# A helix, a strand and a thioesterase: reading one binder change by change

The target is a 4-hydroxybenzoyl-CoA thioesterase from Pseudomonadota, an enzyme that cuts a thioester bond to release 4-hydroxybenzoate from coenzyme A. The sequence used here may be one domain of it.

Target sequence: MTGTSPAGWHQFPVRVYFEDTDAQGVVYYANYLRFMERGRTEWLRSHGVEQDQLLAAHGLCFSVTAADLRFHQPARFNDELLVRTRLVGRERVRFSLDQQVCRAGDGVLLASARCEAACLEAANFRPRRIPPGILPDILTGTDRHG

The binder is a small protein of 68 residues.

Starting design: RLIVRGNSDEPAILRIVRDFLRYFQRQPAPNEVMRAEFHLRDGRVLLATARRTPEAVHLEWRVEDDNQ

Co-folded model of the target and the binder:
């Protein structure tokens, strides 16, 4: 059963497997980055954005250009995690996300991030306008006329 | 080209920063910068930055004691 997300947050569940952990059953820090990346992918999908279709139909990709991350405490083998993603800023060519990784059983915050992503032409990585209507509106982001 | 600068060579710290760098370098388009704050189990804080310039990828890290 999908639980009710906090207001405006997309949630993506992740189970921690042995392959995610060190010999003591503690999740490698790098795997939080991969979990967060899956969360961003599924957040885009939940808004109707299939990244392979964005590439095929528009020649565009989204790429994270900057991230600030905090890792508070470890997850362990067999934990159920929730990766939360929320749009917090949108401009003509860029958007910003907040992300959290929480343990589902007790709600403990394990990791958090603020990410900035850019819409790029895939062939040369030139910045391009985010196509109209493919991302949700937010109160803090502004799209230009055009 | 890779330029590294850090204040610790402890194996556990090196593993964290190497994995962090590998993720930074694996992105399909060039990342510009990633910064991370790792709250270690012993109470210390590891601060790491990976960034890309036209000349090089830079990886910097600093471990700070919780008593500072």

In the model, the binder meets the target with two main elements. Its first helix lies near the target helix that carries Tyr29, Leu33, Arg34 and Glu37. Its second strand runs beside the target strand from Ser63 to Phe71, and the two backbones are hydrogen-bonded to each other. Side chains from the binder strand add to this: Arg35 forms a salt bridge with the target's Asp68, Glu37 forms one with the target's Arg70, and Phe38 lies against the target's Tyr29 and Phe71. On the helix, Tyr23 rests on the target's Leu33 and Arg34 and hydrogen-bonds to its Glu37. A short loop between the two elements brings Pro30 against the target's Phe125.

Structures and outcomes alike are computed: a structure prediction model's confidence in the interface stands in for the effect of each change, and nothing here is measured. Each mutant is compared with the reference, meaning the best design so far. A mutant predicted to bind better becomes the new reference; otherwise the reference stays as it is.

1. For the mutant with leucine in place of Gln25, on the binder's first helix, what is the direction of any change in binding? Result: No directional change is predicted. Gln25 has no steady contact with the target, and neither does Leu25. The likely reason for the flat outcome is simply that this side chain sits away from the interface, so swapping a polar group for a greasy one alters little there.

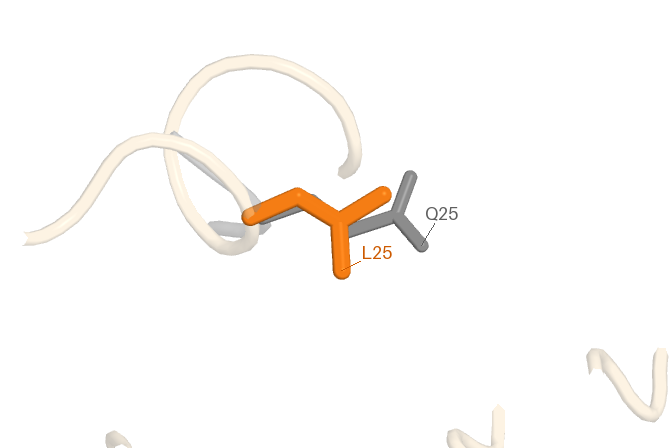
Leucine in place of Gln25, with the old side chain in gray and the new one in orange; no target residue (these would be blue) is close enough to be drawn. In every panel, a dashed line is a polar contact in that particular model; a bond that most other predictions lack is treated as absent in the text.

2. Is the interaction with the target likely to be reinforced by glycine in place of Arg15 together with valine in place of Ile16, both on the first helix? Result: No, it is predicted to be left as is. Arg15 hydrogen-bonds to the target's Tyr28 and lies against it, and Gly15 gives up both contacts. Val16 still rests on the target's Tyr29, as Ile16 does. Valine is nonpolar like isoleucine, which probably helps to preserve that contact, while the Tyr28 contacts seem to add little.

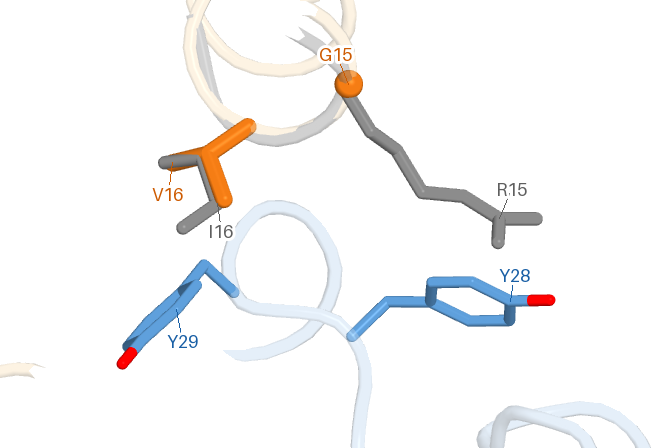
Glycine in place of Arg15 and valine in place of Ile16, with the target's Tyr28 and Tyr29.

3. Would the mutant with leucine in place of Arg41, in the loop after the second strand, bind the target less well than the reference? Result: No, about as well, by prediction. Arg41 touches the target's Val26 but also sits near Arg76, which carries the same positive charge. Leu41 moves its contact to the target's Pro74. A plausible reading is that losing one contact is offset by gaining another and by removing the like charge.

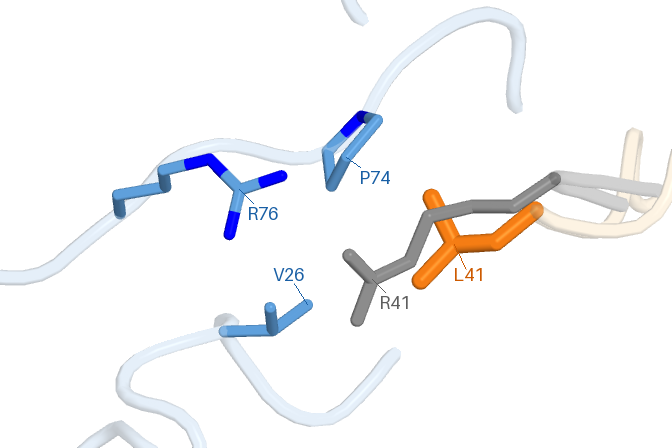
Leucine in place of Arg41, with the target's Val26, Pro74 and Arg76.

4. Could you check whether leucine in place of Phe20, on the first helix, gives the target a stronger partner than the reference? Result: No, an equivalent one is predicted. Phe20 only grazes the target's Leu33 and Leu69, and Leu20 keeps a light touch on Leu33. Nearby, the binder's Met34 shifts from the target's Leu33 to Leu69, and Pro28 comes to rest on Phe125. Both side chains are nonpolar and neither is deeply engaged, which may be why the exchange is tolerated.

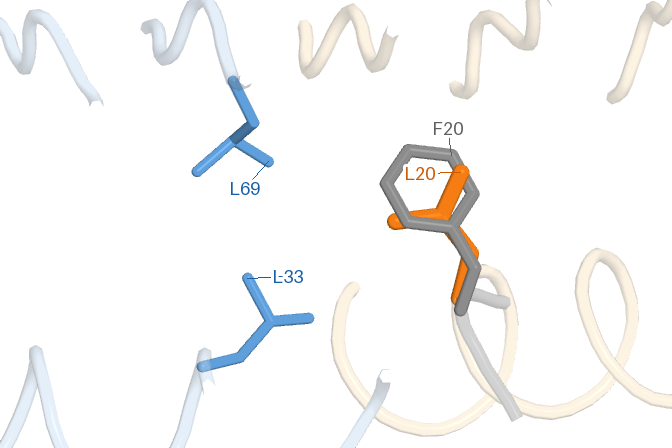
Leucine in place of Phe20, with the target's Leu33 and Leu69.

5. How should glutamine in place of the binder's Glu37, combined with glutamate in place of Arg41, be classed for interface affinity: enhancing, neutral or detrimental? Result: Detrimental, and by a large margin, in the prediction. Glu37 sits on the second strand, in a salt bridge with the target's Arg70. Gln37 keeps the backbone pairing and a hydrogen bond to Arg70, but it has no charge to offer. Glu41 has only a faint contact with Pro74, and the binder's Tyr23 loses its hydrogen bond to the target's Glu37. The missing charge at position 37 is a reasonable suspect, but the two changes came together and cannot be separated.

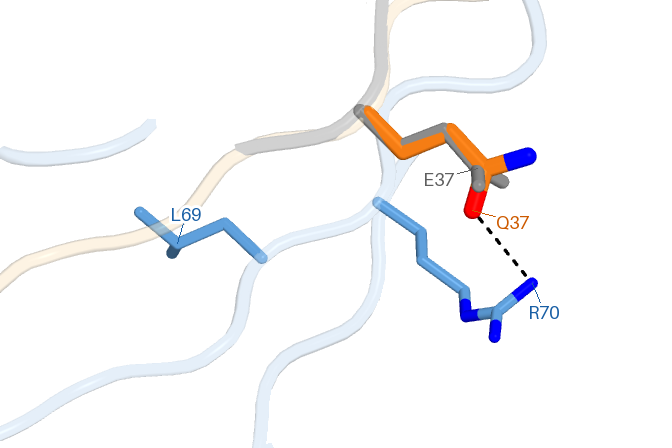
Glutamine in place of the binder's Glu37, with the target's Leu69 and Arg70.

6. For the mutant with glutamine in place of His39, near the end of the second strand, which way does binding move? Result: Neither way; no directional change is predicted. His39 lies against the target's Phe71 and His72. Gln39 stays against His72, lets go of Phe71 with its side chain, and gains a backbone hydrogen bond to Tyr29. The backbone pairing with Phe71 survives, and that probably matters more here than which polar side chain is present.

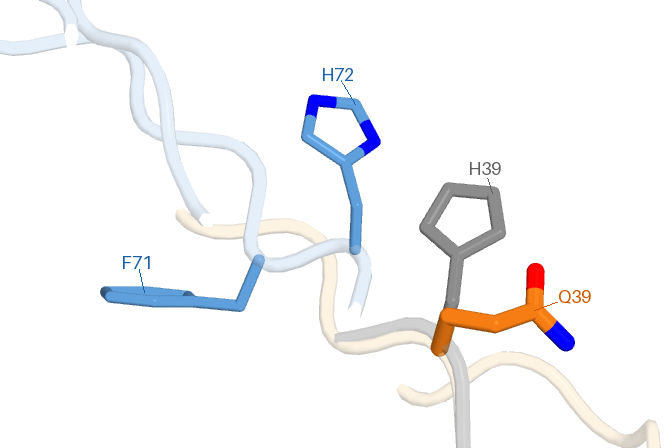
Glutamine in place of His39, with the target's Phe71 and His72.

7. Is binding likely to be reinforced by glutamate in place of Asp19, on the first helix, together with glycine in place of Asn31, in the loop before the second strand? Result: No, it is predicted to be left as is. Asp19 has only slight contact with the target's Tyr28 and Ala30, while the longer Glu19 rests on Ala30. Residue 31 touches the target lightly in either form. The binder's Tyr23 trades its hydrogen bond to the target's Glu37 for one to Arg40. Glutamate keeps the negative charge of aspartate, so a small effect at position 19 is unsurprising.

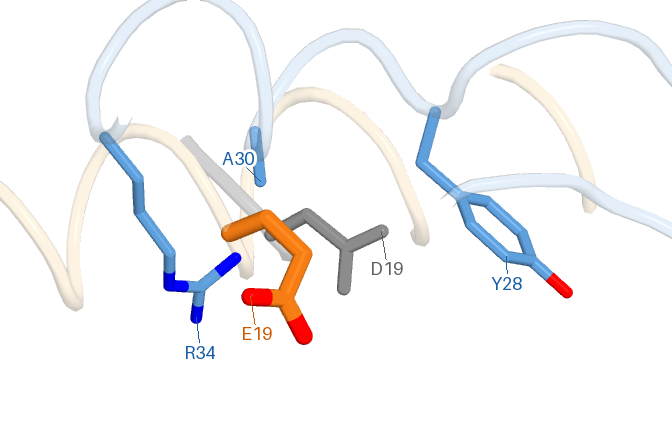
Glutamate in place of Asp19, with the target's Tyr28, Ala30 and Arg34.

8. Would the mutant with glutamate in place of Asp19 and glycine in place of Arg26, both on the first helix, bind less well than the reference? Result: No, about as well, according to the prediction. Glu19 again settles on the target's Ala30. Arg26 forms a salt bridge with the target's Glu37 but also sits close to the like-charged Arg34, and Gly26 has neither interaction. The attraction and the repulsion may roughly cancel, which would make this arginine dispensable.

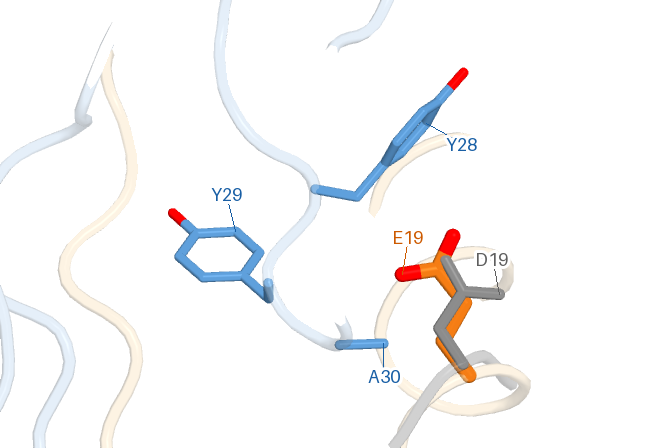
Glutamate in place of Asp19, with the target's Tyr28, Tyr29 and Ala30.

9. Does leucine in place of Tyr23, on the first helix, give the target a stronger partner than the reference? Result: No, a weaker one is predicted, and the loss is plain. Tyr23 rests on the target's Leu33 and Arg34 and hydrogen-bonds to its Glu37. Leu23 keeps Leu33 and adds Ala30, but leaves Arg34 and cannot make the hydrogen bond. This is a single change, so the position itself matters. The likely loss is tyrosine's combination of an aromatic ring and a polar hydroxyl.

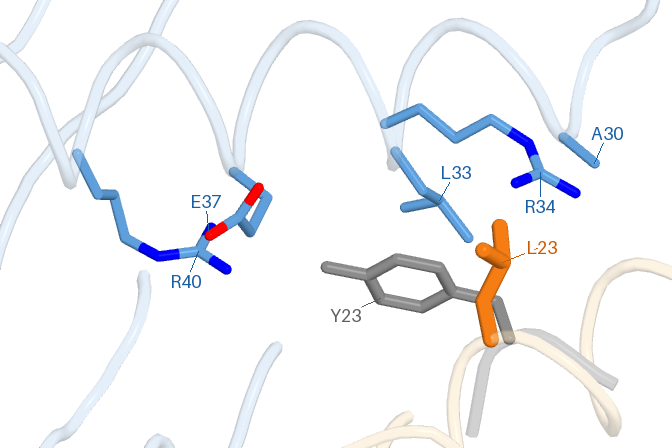
Leucine in place of Tyr23, with the target's Ala30, Leu33, Arg34, Glu37 and Arg40.

10. Enhancing, neutral or detrimental: how does aspartate in place of the binder's Glu37, with valine in place of Leu40, affect interface affinity? Result: Detrimental, with a large predicted drop. Both residues are on the second strand. Asp37 still shows the backbone pairing and the salt bridge with the target's Arg70, and Val40 touches Tyr29 as lightly as Leu40 does. The listed contacts therefore do not explain the fall. Aspartate is a shorter side chain than glutamate and may hold Arg70 less well, but the paired change leaves that open.

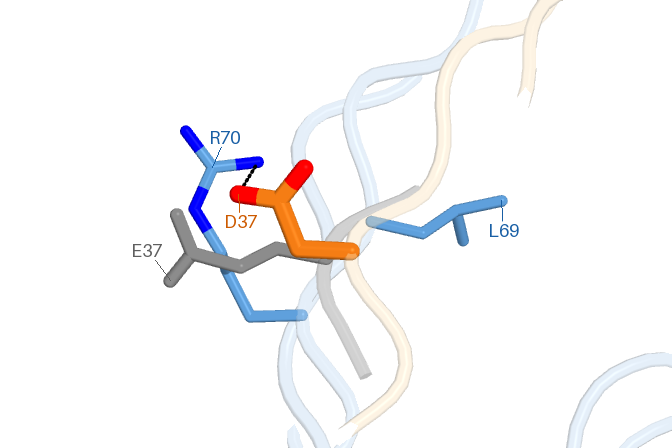
Aspartate in place of the binder's Glu37, with the target's Leu69 and Arg70.

11. What is the direction of change for the mutant with glutamine in place of Arg35 and tyrosine in place of Phe38, both on the second strand? Result: Downward; binding is predicted to deteriorate greatly. Arg35 forms a salt bridge with the target's Asp68, and Gln35 keeps only the backbone pairing with Ala67 and Leu69. Tyr38 stays against Tyr29 and Phe71, just as Phe38 does. The lost charge pair is the more likely cause, though this mutant alone cannot prove it.

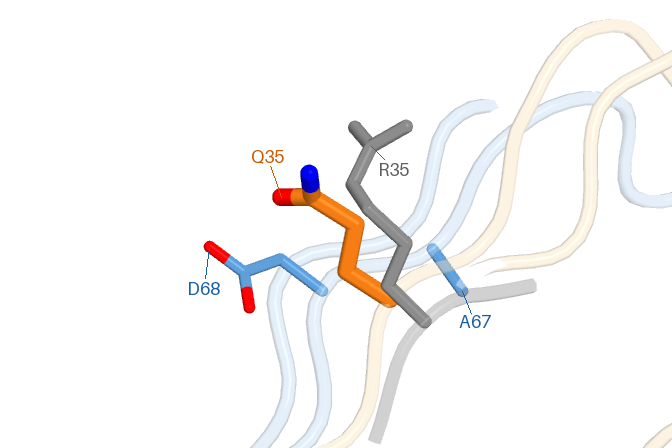
Glutamine in place of Arg35, with the target's Ala67 and Asp68.

12. Is the interaction likely to be reinforced by phenylalanine in place of His58, on the binder's fourth strand? Result: No, it is predicted to be left as is. Neither His58 nor Phe58 has a steady contact with the target. As at position 25, distance from the interface is the probable reason.

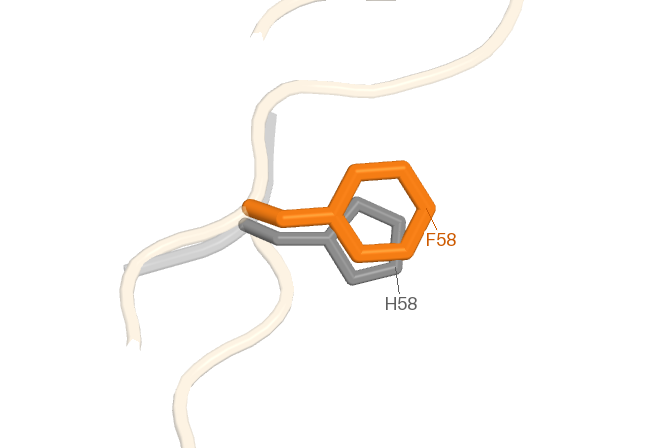
Phenylalanine in place of His58, with no target residue close enough to be drawn.

13. Would the mutant with valine in place of Phe20 and arginine in place of Tyr23, both on the first helix, bind less well than the reference? Result: Yes, much less well, in the prediction. Val20 loses the light touch on the target's Leu33 and Leu69. Arg23 still lies against Leu33 and Arg34 and forms a salt bridge with the target's Glu37, but it also puts a positive charge close to Arg34. That repulsion, along with the missing aromatic ring, may contribute. The two changes are not separated here.

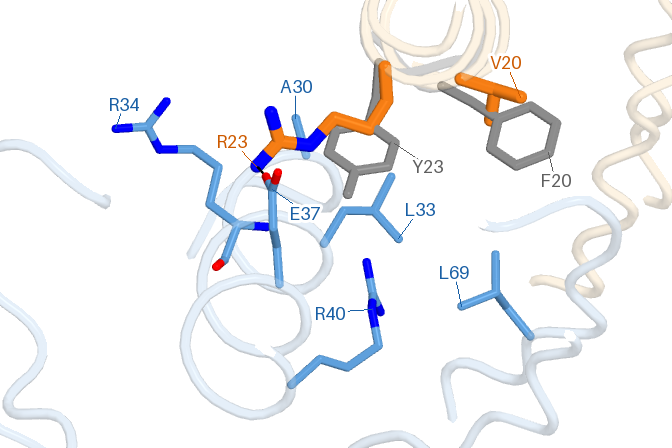
Valine in place of Phe20 and arginine in place of Tyr23, with the target's Ala30, Leu33, Arg34, Glu37, Arg40 and Leu69.

14. Is the target offered a stronger partner by tyrosine in place of Arg26, on the first helix, with isoleucine in place of Ala36, on the second strand? Result: No, a far weaker one is predicted. Tyr26 has no steady contact. Ala36 rests on the target's Leu69 and Phe71, whereas Ile36 sits on Ala67 instead, and the binder's Val33 loses its backbone bond with Ala67. The bulk of isoleucine may disturb the fit of the strand. Still, the changes came as a pair, and tyrosine at 26 is not tested alone.

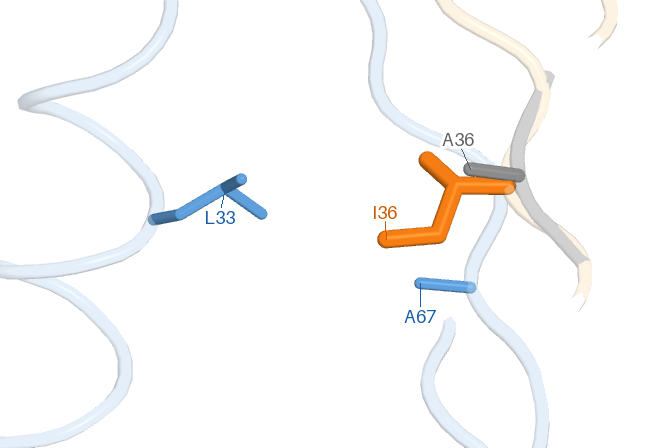
Isoleucine in place of Ala36, with the old binder laid onto the new pose and the target's Leu33 and Ala67 shown.

15. How would you class methionine in place of Arg35, on the second strand: enhancing, neutral or detrimental for affinity? Result: Detrimental, again with a large predicted loss. Met35 keeps the backbone pairing with the target's Ala67 and Leu69 and lies against Asp68, but the salt bridge is gone. With only one change made, the loss belongs to position 35. An uncharged side chain next to a negative aspartate is the likely problem, which also fits the glutamine mutant.

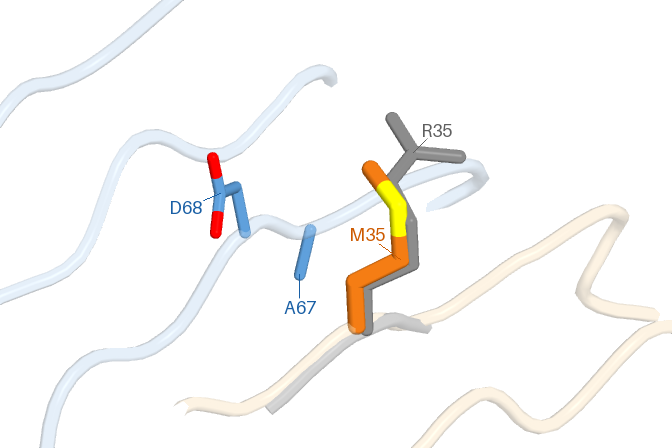
Methionine in place of Arg35, with the target's Ala67 and Asp68.

16. For the mutant with glycine in place of Ala29, in the loop before the second strand, and tyrosine in place of Phe38, on that strand, which way does binding go? Result: Upward; binding is predicted to improve, so both changes enter the reference. Tyr38 remains against the target's Tyr29 and Phe71. Gly29 touches Ser63 and Phe125 lightly, while the neighboring Pro28 gains a backbone hydrogen bond to Ser63 and Pro30 reaches Leu120. Some contacts elsewhere are lost, including that of Met34 with Leu33. Glycine's small size may let the loop settle closer, but the gain belongs to the pair.

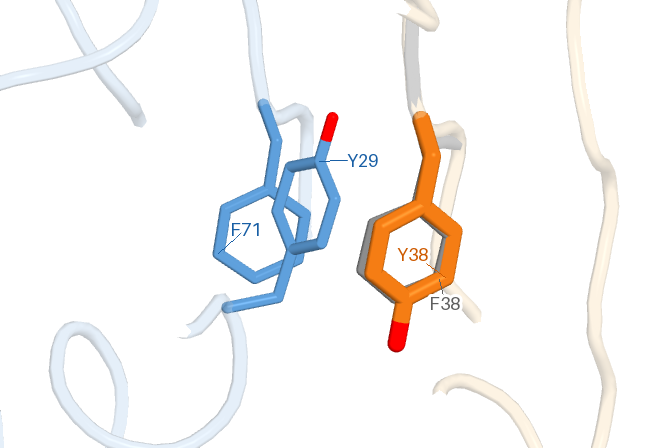
Tyrosine in place of Phe38, with the target's Tyr29 and Phe71.

17. Is binding to the target likely to be reinforced by serine in place of Gly29, in the loop, with leucine in place of Met34, on the second strand? Result: No, it is predicted to be strongly undermined. Ser29 gains a hydrogen bond to the target's Ser63 and rests on Phe125, and Leu34 lies against Ala67 and Leu69. Against that, Pro28 loses its backbone bond to Ser63, Pro30 leaves Leu120, and Tyr23 loses its bond to the target's Glu37. These mixed contacts do not settle which change does the harm.

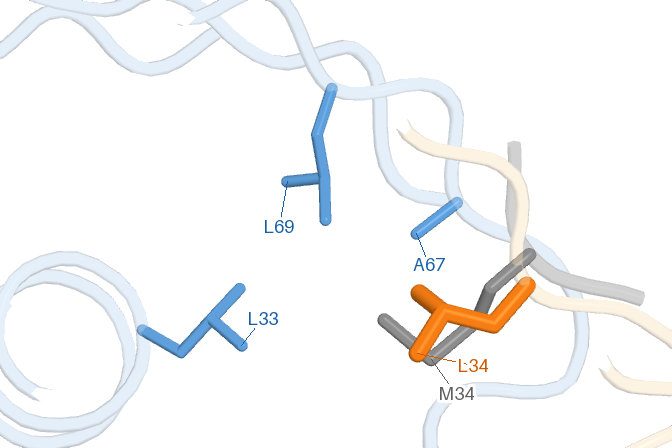
Leucine in place of Met34, with the target's Leu33, Ala67 and Leu69.

18. Would the mutant with leucine in place of Glu32, at the start of the second strand, bind less well than the reference? Result: No, it is predicted to bind better, and the change is kept. In the reference, Glu32 meets the target's Thr65 through a backbone pair. That bond is no longer seen with Leu32, whose side chain instead rests on Val64 and Thr65. A nonpolar side chain probably suits Val64 better than a charged one, and as a single change it earns the credit.

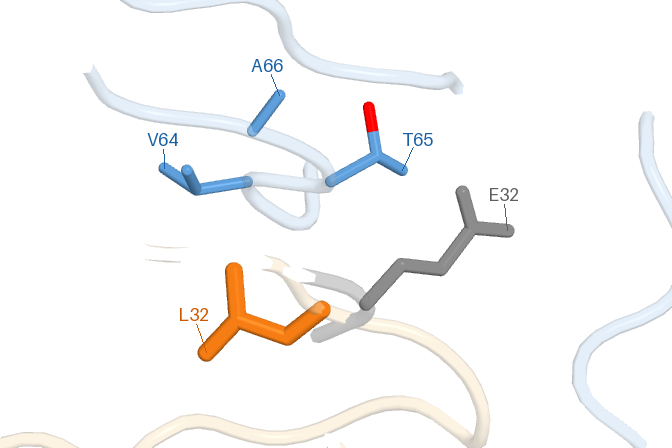
Leucine in place of Glu32, with the target's Val64, Thr65 and Ala66.

The best design overall is this last mutant, which carries Gly29, Leu32 and Tyr38. It is predicted to bind far better than the starting design.

Final design: RLIVRGNSDEPAILRIVRDFLRYFQRQPGPNLVMRAEYHLRDGRVLLATARRTPEAVHLEWRVEDDNQ

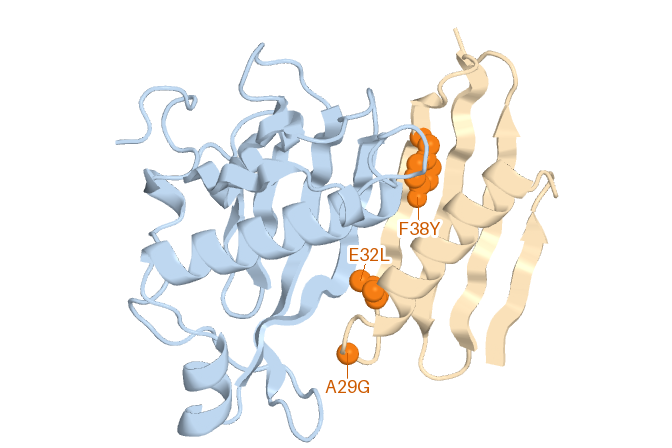
The whole final complex, with the target in pale blue, the binder in pale orange, and the side chains that differ from the start as orange spheres.

What does this target want from a binder? The predictions favor a strand laid along the target's own strand from Thr65 to Phe71, with side chains matched to their neighbors. The clearest need is a positive charge at binder position 35, facing Asp68: methionine fails there alone, and glutamine fails alongside a second change. At position 37, glutamate opposite the target's Arg70 looks worth keeping, since the glutamine and aspartate mutants both fall far, though each carried another change. At position 32, a nonpolar leucine beside Val64 and Thr65 is favored over glutamate.

On the helix, position 23 favors tyrosine, which offers both a ring and a hydroxyl near Leu33, Arg34 and Glu37 of the target. Leucine there is worse by itself, and arginine does badly in company. Tyrosine at 38 and glycine at 29 are favored as a pair, with their separate shares unknown.

Some cautions are weaker. Isoleucine at 36, and leucine at 34 or serine at 29, appear only in mutants that lose heavily, so they are best avoided until tested singly. Other places are forgiving: 25 and 58 lie away from the target, and leucine at 20 or 41, or glutamine at 39, changes little. The predictions favor spending effort on the paired strand and Tyr23, and leaving the charges at 35 and 37 in place.